The target was an excinuclease from an unclassified Acinetobacter.

Target sequence: MSIKKMAFVAVLSVLGMSTSYAADKMYNYNFNDAVNRAIADGVLDGSVKFYLAGTQSGGKLIEAGVVTNKKTNGFAKSAEGSCDHVLRSALIQLQNAAQQKGANAVTNIVSFYKSNETKSTTSYQCAKGTLMTGVALKGNLVKL

Starting minibinder sequence: MSELEEMYEILKEKLDPEEAEFFDFDDAVDIVNDAAESQPPSEKYVYLPFKINGEGIKFILRR

This is the structural model for those sequences.
């Protein structure tokens, strides 16, 4: 899209205090369902398996504590849709990291929002702010 | 400063500081593009209503 001839008309309705902030809304969505959709849609090639913390043990540790932090705009989008989109970006980054290092799995995956670990055996955490949606994950690259 | 740049700066100022840190100009461009795609192409304007920290702000940009 070209934005070069936009006429700016701003209608401001500001009644609040300048220091008041709303927290992000936190969502939990099923992790395996999202991974399976990404594979079915061809976004992931299936060569790297992904396991939440507590769901897979063993394997040769290649690299611990690999972090991915991804965002997308969430304006006028559903929470589930924008969360699914940004999770795919995070999983692509982890798949690429694993492939580059000779790993075939990412294990011990936790949500890592604001560098805080949240462990779940079923879900990933997604943060939806006013304009932005984000997913942060931390996991270990392993060869199973 | 272009109208889109001014919108971006106003939004960035109004956002929670943690979210503002991750909100860049390309995100503002994406929002305008998404809004334009979702609104009737016969409209001369793209309407961008935001509610930030309980406060409404609306931008009206010409296509």

All structures and changes in binding were predicted by computation, and none was checked by measurement.

The first round tried Leu4→Val, Met7→Lys and Leu61→Ile; predicted binding dropped below that of the reference, the best design so far and initially the starting sequence. Binder Leu4 and Met7, in the first helix, had made no stable target contact, and Leu61, in the second strand, had only grazed target Phe8. The variant could not be placed reliably, and these sparse contacts did not explain the loss.

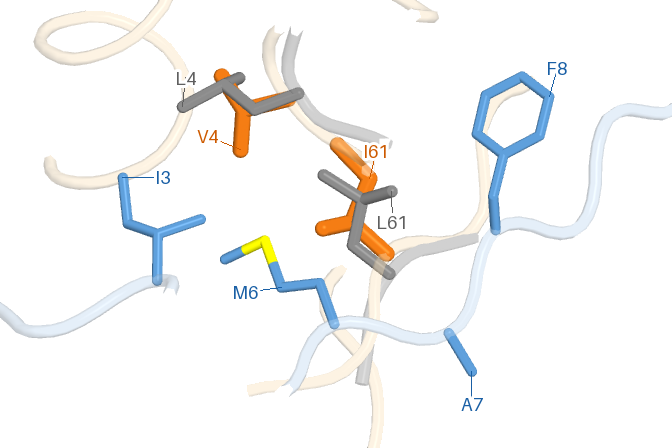
Leu61→Ile and Leu4→Val overlaid on the earlier pose near target Phe8, with old side chains gray, new ones orange and target residues blue. In every panel, a dashed line is a polar contact in that particular model; the discussion ignores those that don't recur across predictions.

The Glu6→Thr and Lys51→Pro variant's predicted affinity sank below that of the reference. Binder Glu6 had lacked a steady partner, Lys51 had only brushed target Thr130, and no dependable pose emerged for the variant. Proline lacks a backbone amide hydrogen and may have disturbed the binder's first strand.

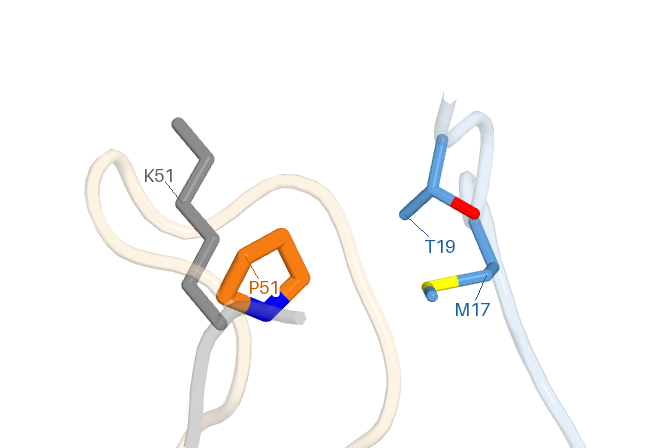
Lys51→Pro near target Met17 and Thr19.

Once Glu18→Asp, Phe22→Met and Ala35→Val were in the sequence, computed affinity was higher, and this design became the reference. In the binder's second helix, Asp18 kept the salt bridge to target Lys114, while Met22 kept the backbone hydrogen bond to target Lys71 and added packing against Met132. In the third helix, Val35 rested on target Phe75, which alanine had scarcely reached. The added hydrophobic contact plausibly outweighed packing lost elsewhere, against target Tyr21 and Thr130.

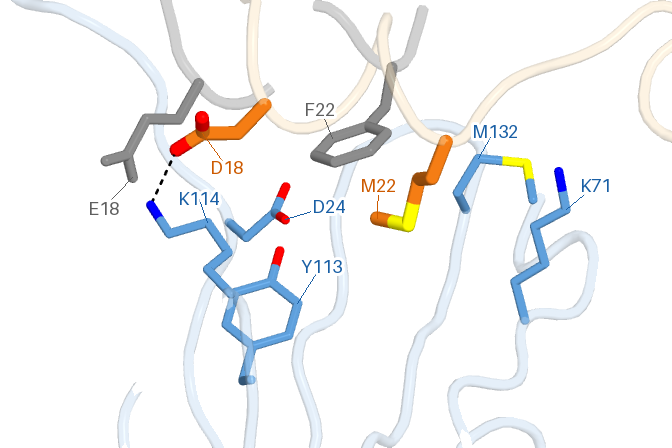
Phe22→Met and Glu18→Asp with target Lys71, Lys114 and Met132.

Phe23→His with Ile31→Phe was predicted to bind far more loosely than the reference. Binder Phe23, in a loop, had covered target Leu131 and Met132, while Ile31, in the third helix, had fitted against Asn73, Phe75 and Leu131. The variant had no trustworthy pose, but a more polar ring at one site and extra bulk at the other could each have spoiled this largely hydrophobic fit.

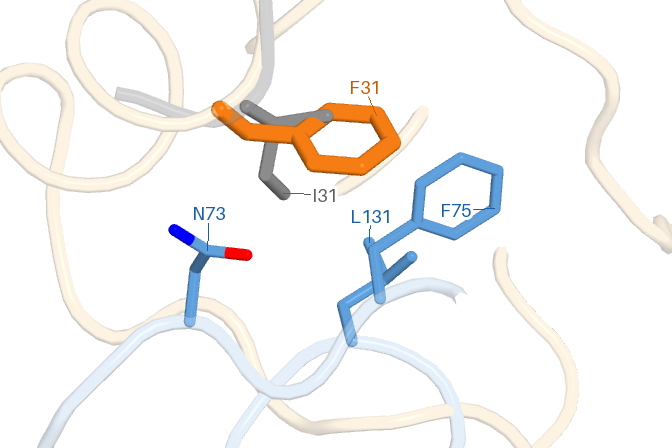
Ile31→Phe overlaid on the earlier pose beside target Asn73, Phe75 and Leu131.

The prediction for Leu15→Arg, Asp30→Pro and Leu61→Phe was that they greatly weakened binding, leaving the pose uncertain. Binder Leu15 had leaned from a loop onto target Leu131, whereas Asp30 had only skimmed Asn73 and Leu61 had no lasting contact. A charge beside the target's leucine, or a proline within the third helix, could have been responsible.

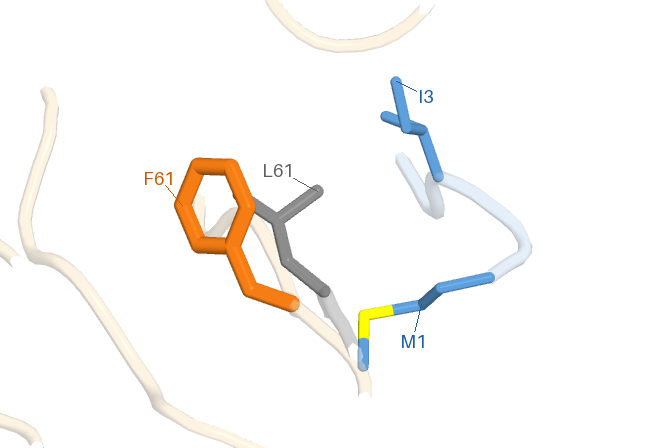
Leu61→Phe overlaid on the earlier pose near target Met1 and Ile3.

After Phe23→Leu, Ile31→Leu and Tyr45→Trp, the modelled binder held the target far more loosely than the reference did. In a shifted pose, binder Leu23 kept target Met132 but lost Leu131, Leu31 kept Phe75 and Leu131 but lost Asn73, and Trp45 merely grazed Lys4. Both leucines preserved hydrophobic character, suggesting that side-chain shape also mattered.

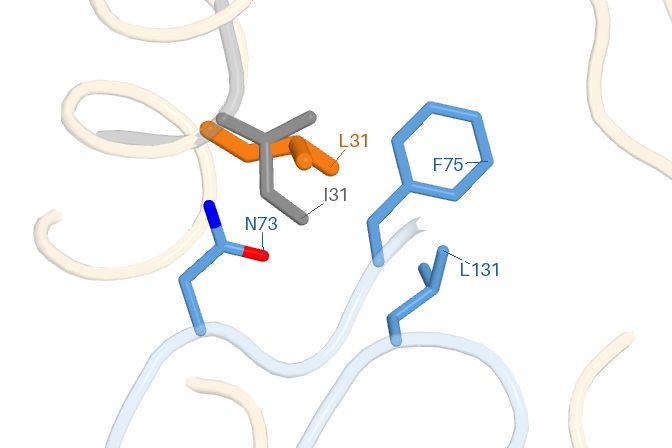
Ile31→Leu beside target Asn73, Phe75 and Leu131, with the old binder overlaid on the new pose.

The seventh round tried Asp27→Glu, Lys51→Tyr and Asn53→Tyr; predicted binding dropped sharply. Binder Glu27, in the third helix, lay against target Lys71, Asn73 and Met132 but lacked aspartate's salt bridge to Lys71. The pose moved, and binder Met22 lost its hydrogen bond to that lysine. New packing by binder Tyr53 on target Ala22 apparently did not compensate, and Tyr51 remained peripheral.

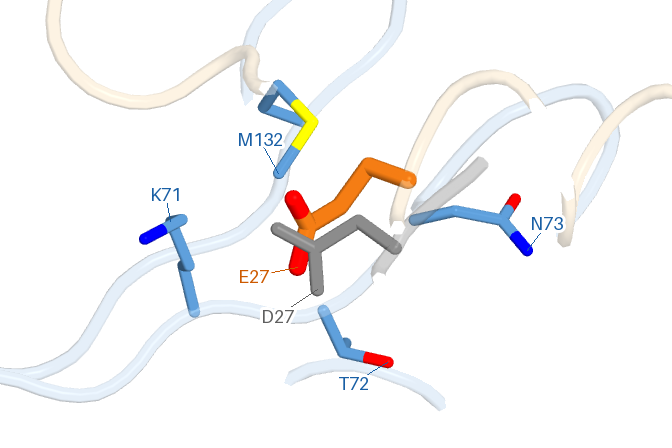
Asp27→Glu with target Lys71, Asn73 and Met132.

The Gly56→Val, Ile57→Trp and Ile60→Asn variant's computed affinity stayed roughly level with the reference, which was retained. Although the pose shifted, none of these second-strand binder positions steadily touched the target in either design, which probably explained their tolerance of such different chemistry.

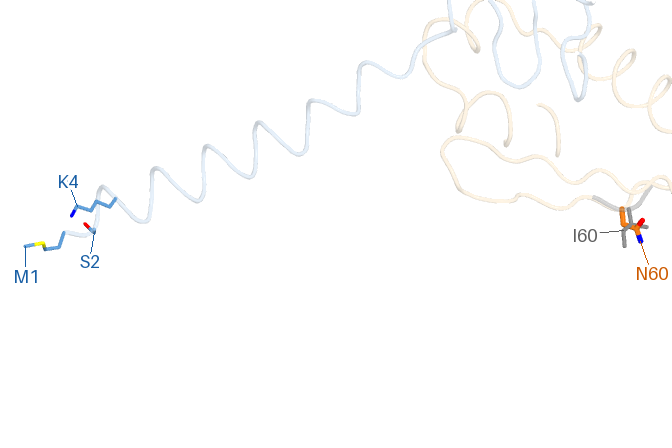
Ile60→Asn near target Met1, Ser2 and Lys4.

Once Glu3→His, Ile31→Asn and Arg62→Ser were present, expected affinity was much lower, and the binder could not be positioned with confidence. Of the replaced residues, only Ile31 had engaged the target. A polar amide was probably a poor substitute for its hydrocarbon against target Phe75 and Leu131, although the edit was not tested alone.

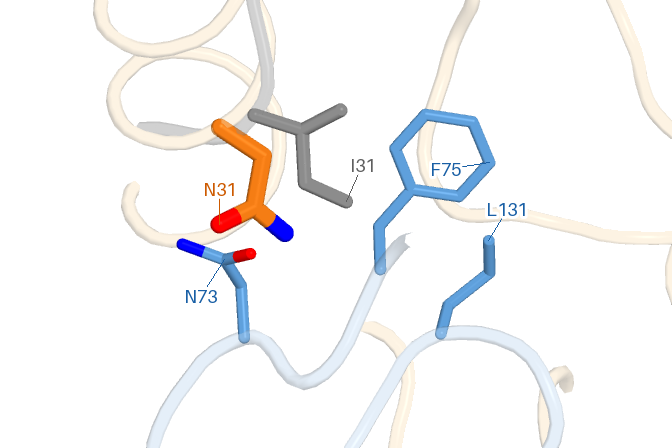
Ile31→Asn overlaid on the earlier pose beside target Asn73, Phe75 and Leu131.

Tyr45→Ile with Ile60→Met was nearly indistinguishable from the reference in predicted binding and was not carried forward. The pose moved, but these binder strand positions lacked persistent target contacts both before and after, consistent with their contributing little.

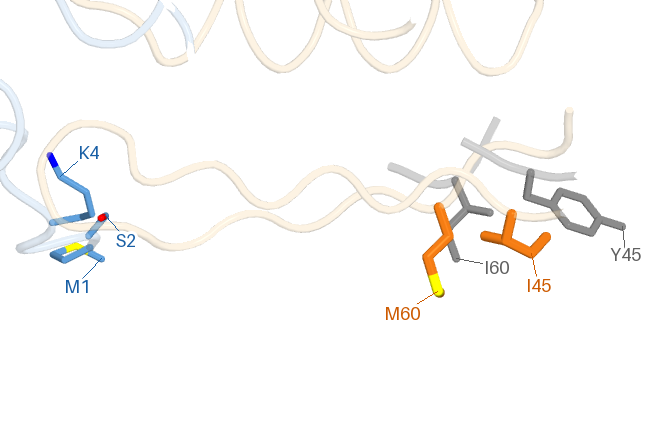
Ile60→Met and Tyr45→Ile near target Met1, Ser2 and Lys4.

The prediction for Asn53→Asp, Glu55→Ser and Phe59→Leu was that they weakened binding severely. Binder Asp53, in a loop, settled against target Ala22, which asparagine had only brushed. In the second strand, Ser55 newly grazed target Val14 and Ser18, and Leu59 met Leu12. Further contacts appeared with target Phe8 and Tyr21, so the contacts offered no clear explanation for the decline.

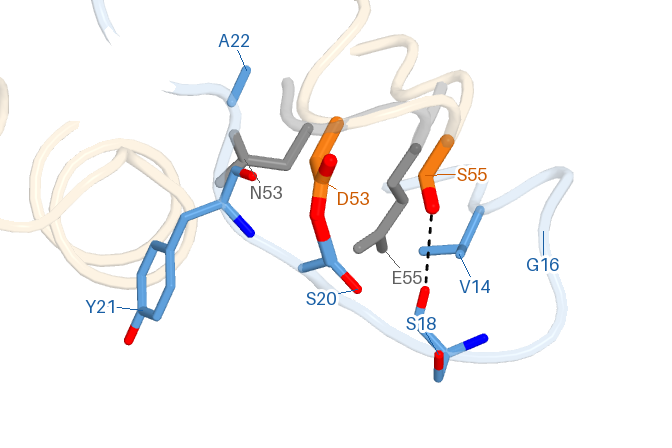
Asn53→Asp and Glu55→Ser near target Val14, Ser18 and Ala22, with the old binder overlaid on the new pose.

After Asp30→Ser and Asp34→Gln, the binder was predicted to hold the target more tightly, and both third-helix edits entered the reference. In an adjusted pose, binder Ser30 hydrogen-bonded to target Asn73, which aspartate had hardly touched. Binder Gln34 gave up a salt bridge to target Lys77, kept the bond to Asn73 and gained one to the backbone of Phe75. Neutral groups that both donate and accept hydrogen bonds seemed to suit this region.

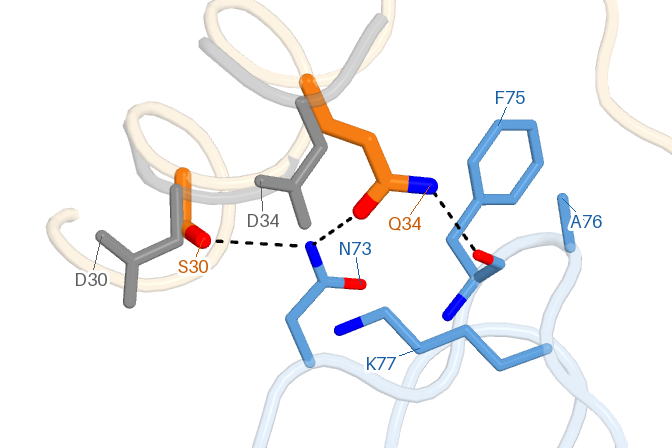
Asp34→Gln and Asp30→Ser with target Asn73, Phe75 and Lys77.

Once Glu6→Lys, Glu9→Leu and Pro49→Lys were introduced, computed affinity was higher, and all three were carried forward. Binder positions 6 and 9, in the first helix, still lacked stable target contacts, and Lys49 only skimmed target Phe75, as proline had. The pose shifted, and binder Asp16 lost its hold on target Ala23. The contacts did not explain the gain, which might have reflected altered charge or folding.

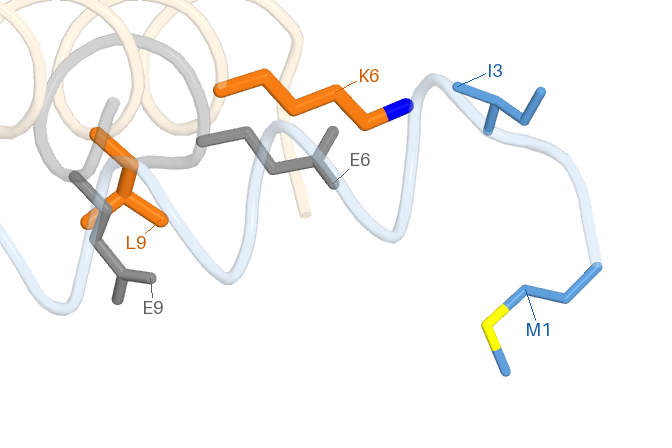
Glu6→Lys and Glu9→Leu near target Met1 and Ile3.

The combination of Asp24→Met, Asp27→Glu and Ser30→Gly was modelled as binding far more loosely than the reference. The pose changed, and the binder lost the salt bridges from Asp24 and Asp27 to target Lys71, along with the hydrogen bond from Ser30 to target Asn73. Glutamate again failed to replace aspartate at position 27, suggesting that length mattered as well as charge.

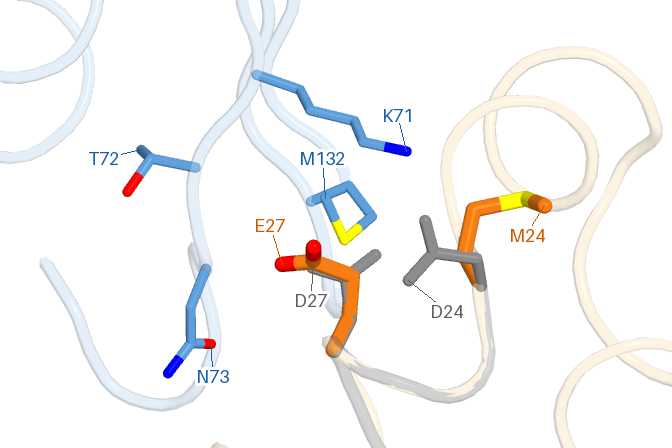
Asp27→Glu and Asp24→Met near target Lys71, Asn73 and Met132, with the old binder overlaid on the new pose.

The fifteenth round tried Asp18→Gln and Met22→Leu; predicted binding dropped. Binder Leu22 reproduced methionine's contacts with target Lys71 and Met132, whereas Gln18 still lay against target Lys114 but could not form a salt bridge. The missing charge was the likelier cause, though the edits were not separated.

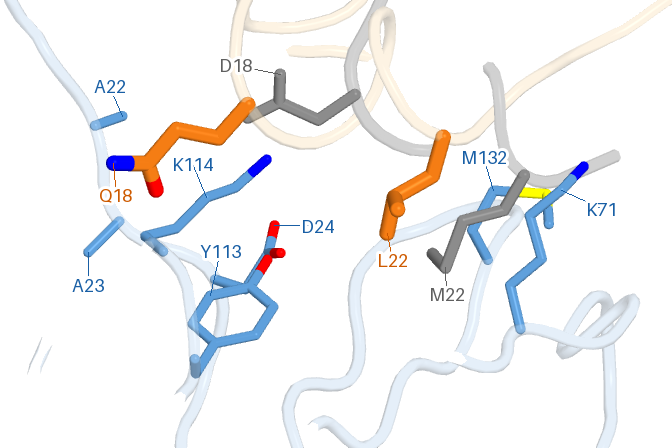
Met22→Leu and Asp18→Gln with target Lys71, Lys114 and Met132.

The Leu15→Ile, Glu19→His and Phe50→Val variant's expected affinity sank far below that of the reference, and its pose was unresolved. Binder Glu19, in the second helix, had hydrogen-bonded to the backbone of target Thr130, Leu131 and Met132 despite the like charge of target Asp24 nearby. Histidine probably could not mimic that carboxylate. The other edits may have loosened the packing of binder Leu15 on target Leu131 and of Phe50, in the first strand, on Phe75 and Leu131.

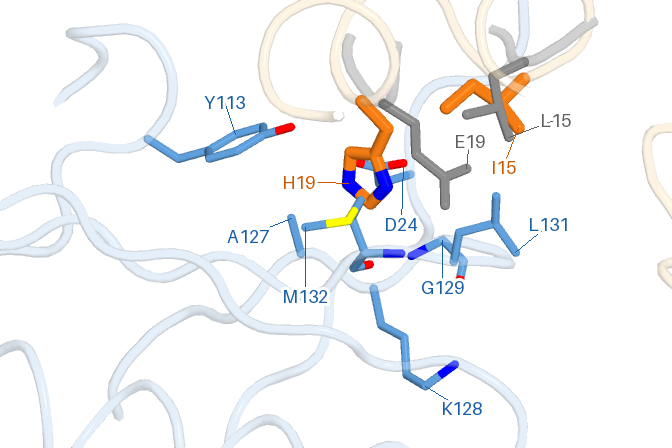
Glu19→His and Leu15→Ile overlaid on the earlier pose near target Asp24, Leu131 and Met132.

The prediction for Ser2→Thr and Lys51→Asp was that they left binding essentially unchanged, so the reference stood. Despite a shift in pose, binder position 2 still had no steady partner, and position 51 still only brushed target Thr130. Such marginal contact probably explained why a charge reversal was tolerated.

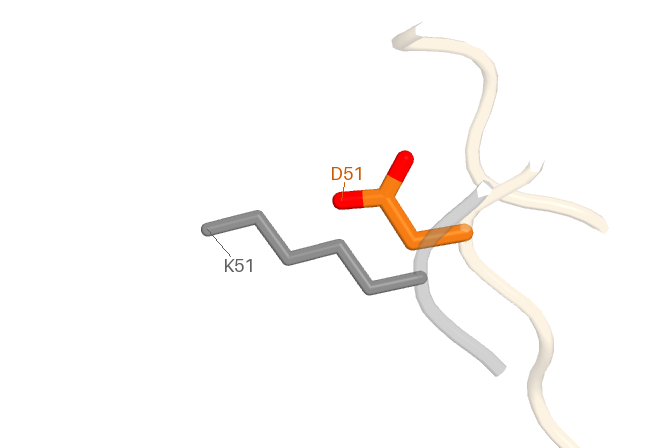
Lys51→Asp, with no target residue near enough to be drawn.

After Met22→Phe, Glu43→Asp and Lys44→Glu, the modelled binder held the target more loosely than the reference did. In a shifted pose, binder Phe22 kept the backbone hydrogen bond to target Lys71 but lost packing against Lys71 and Met132, while loop positions 43 and 44 remained unengaged. Since methionine and leucine had both made that packing, the site seemed to fit a flexible side chain better than a ring.

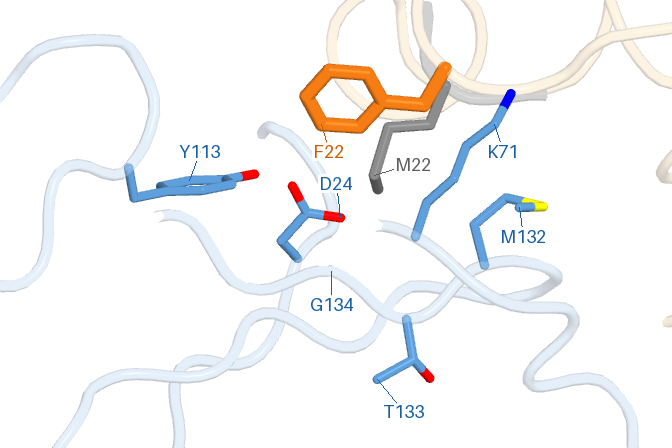
Met22→Phe with target Lys71, Tyr113 and Met132.

Once Glu19→His, Ile31→Arg and Phe50→Gly were in place, predicted affinity was much lower, and no reliable pose was found. The binder had lost the carboxylate that bonded to the backbone of target Thr130 to Met132. Against target Phe75 and Leu131, it had also traded one hydrophobic side chain for a charge and removed another entirely. Any of these changes might have sufficed.

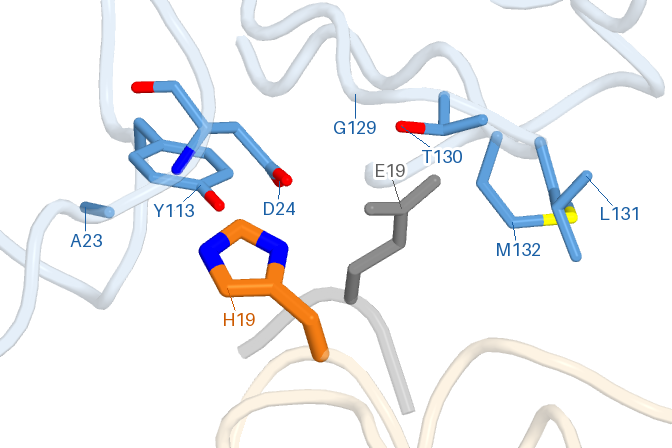
Glu19→His overlaid on the earlier pose near target Thr130, Leu131 and Met132.

The best design overall carried Glu6→Lys, Glu9→Leu, Glu18→Asp, Phe22→Met, Asp30→Ser, Asp34→Gln, Ala35→Val and Pro49→Lys. It was predicted to bind far better than the starting design, with a confidently modelled interface.

Final sequence: MSELEKMYLILKEKLDPDEAEMFDFDDAVSIVNQVAESQPPSEKYVYLKFKINGEGIKFILRR

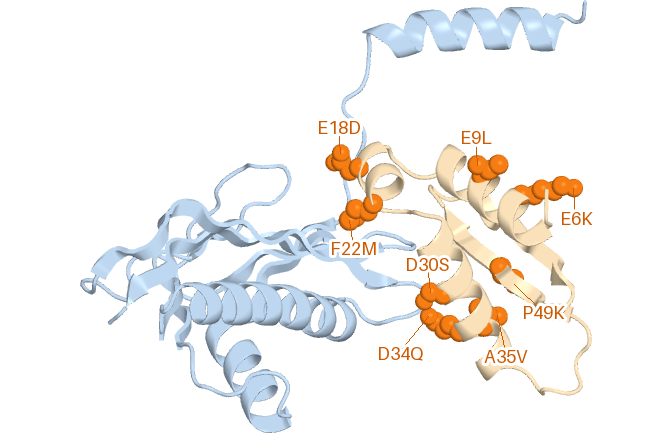
The whole final complex, with the target pale blue, the binder pale orange and side chains that differ from the start as orange spheres.

The predictions favored a binder that covered target Phe75, Leu131 and Met132 with closely fitting hydrophobic side chains: leucines at binder positions 11 and 15, methionine at 22, phenylalanines at 23 and 50, isoleucine at 31 and valine at 35. Around this patch, they favored binder Glu19 against the backbone of target Thr130 to Met132, short aspartates at 24 and 27 for target Lys71, and acids at 18 and 21 for target Lys114. Neutral hydrogen-bonding side chains at binder positions 30 and 34 suited target Asn73 and the backbone of Phe75.

The predictions disfavored variants that replaced binder Glu19, Phe23, Ile31 or Phe50, lengthened Asp27, removed the charge at 18 or 24, or put proline at 30 or 51. Extra contacts with the target's N-terminal segment brought no evident benefit. Because every round combined edits, these preferences remained inferences about individual positions.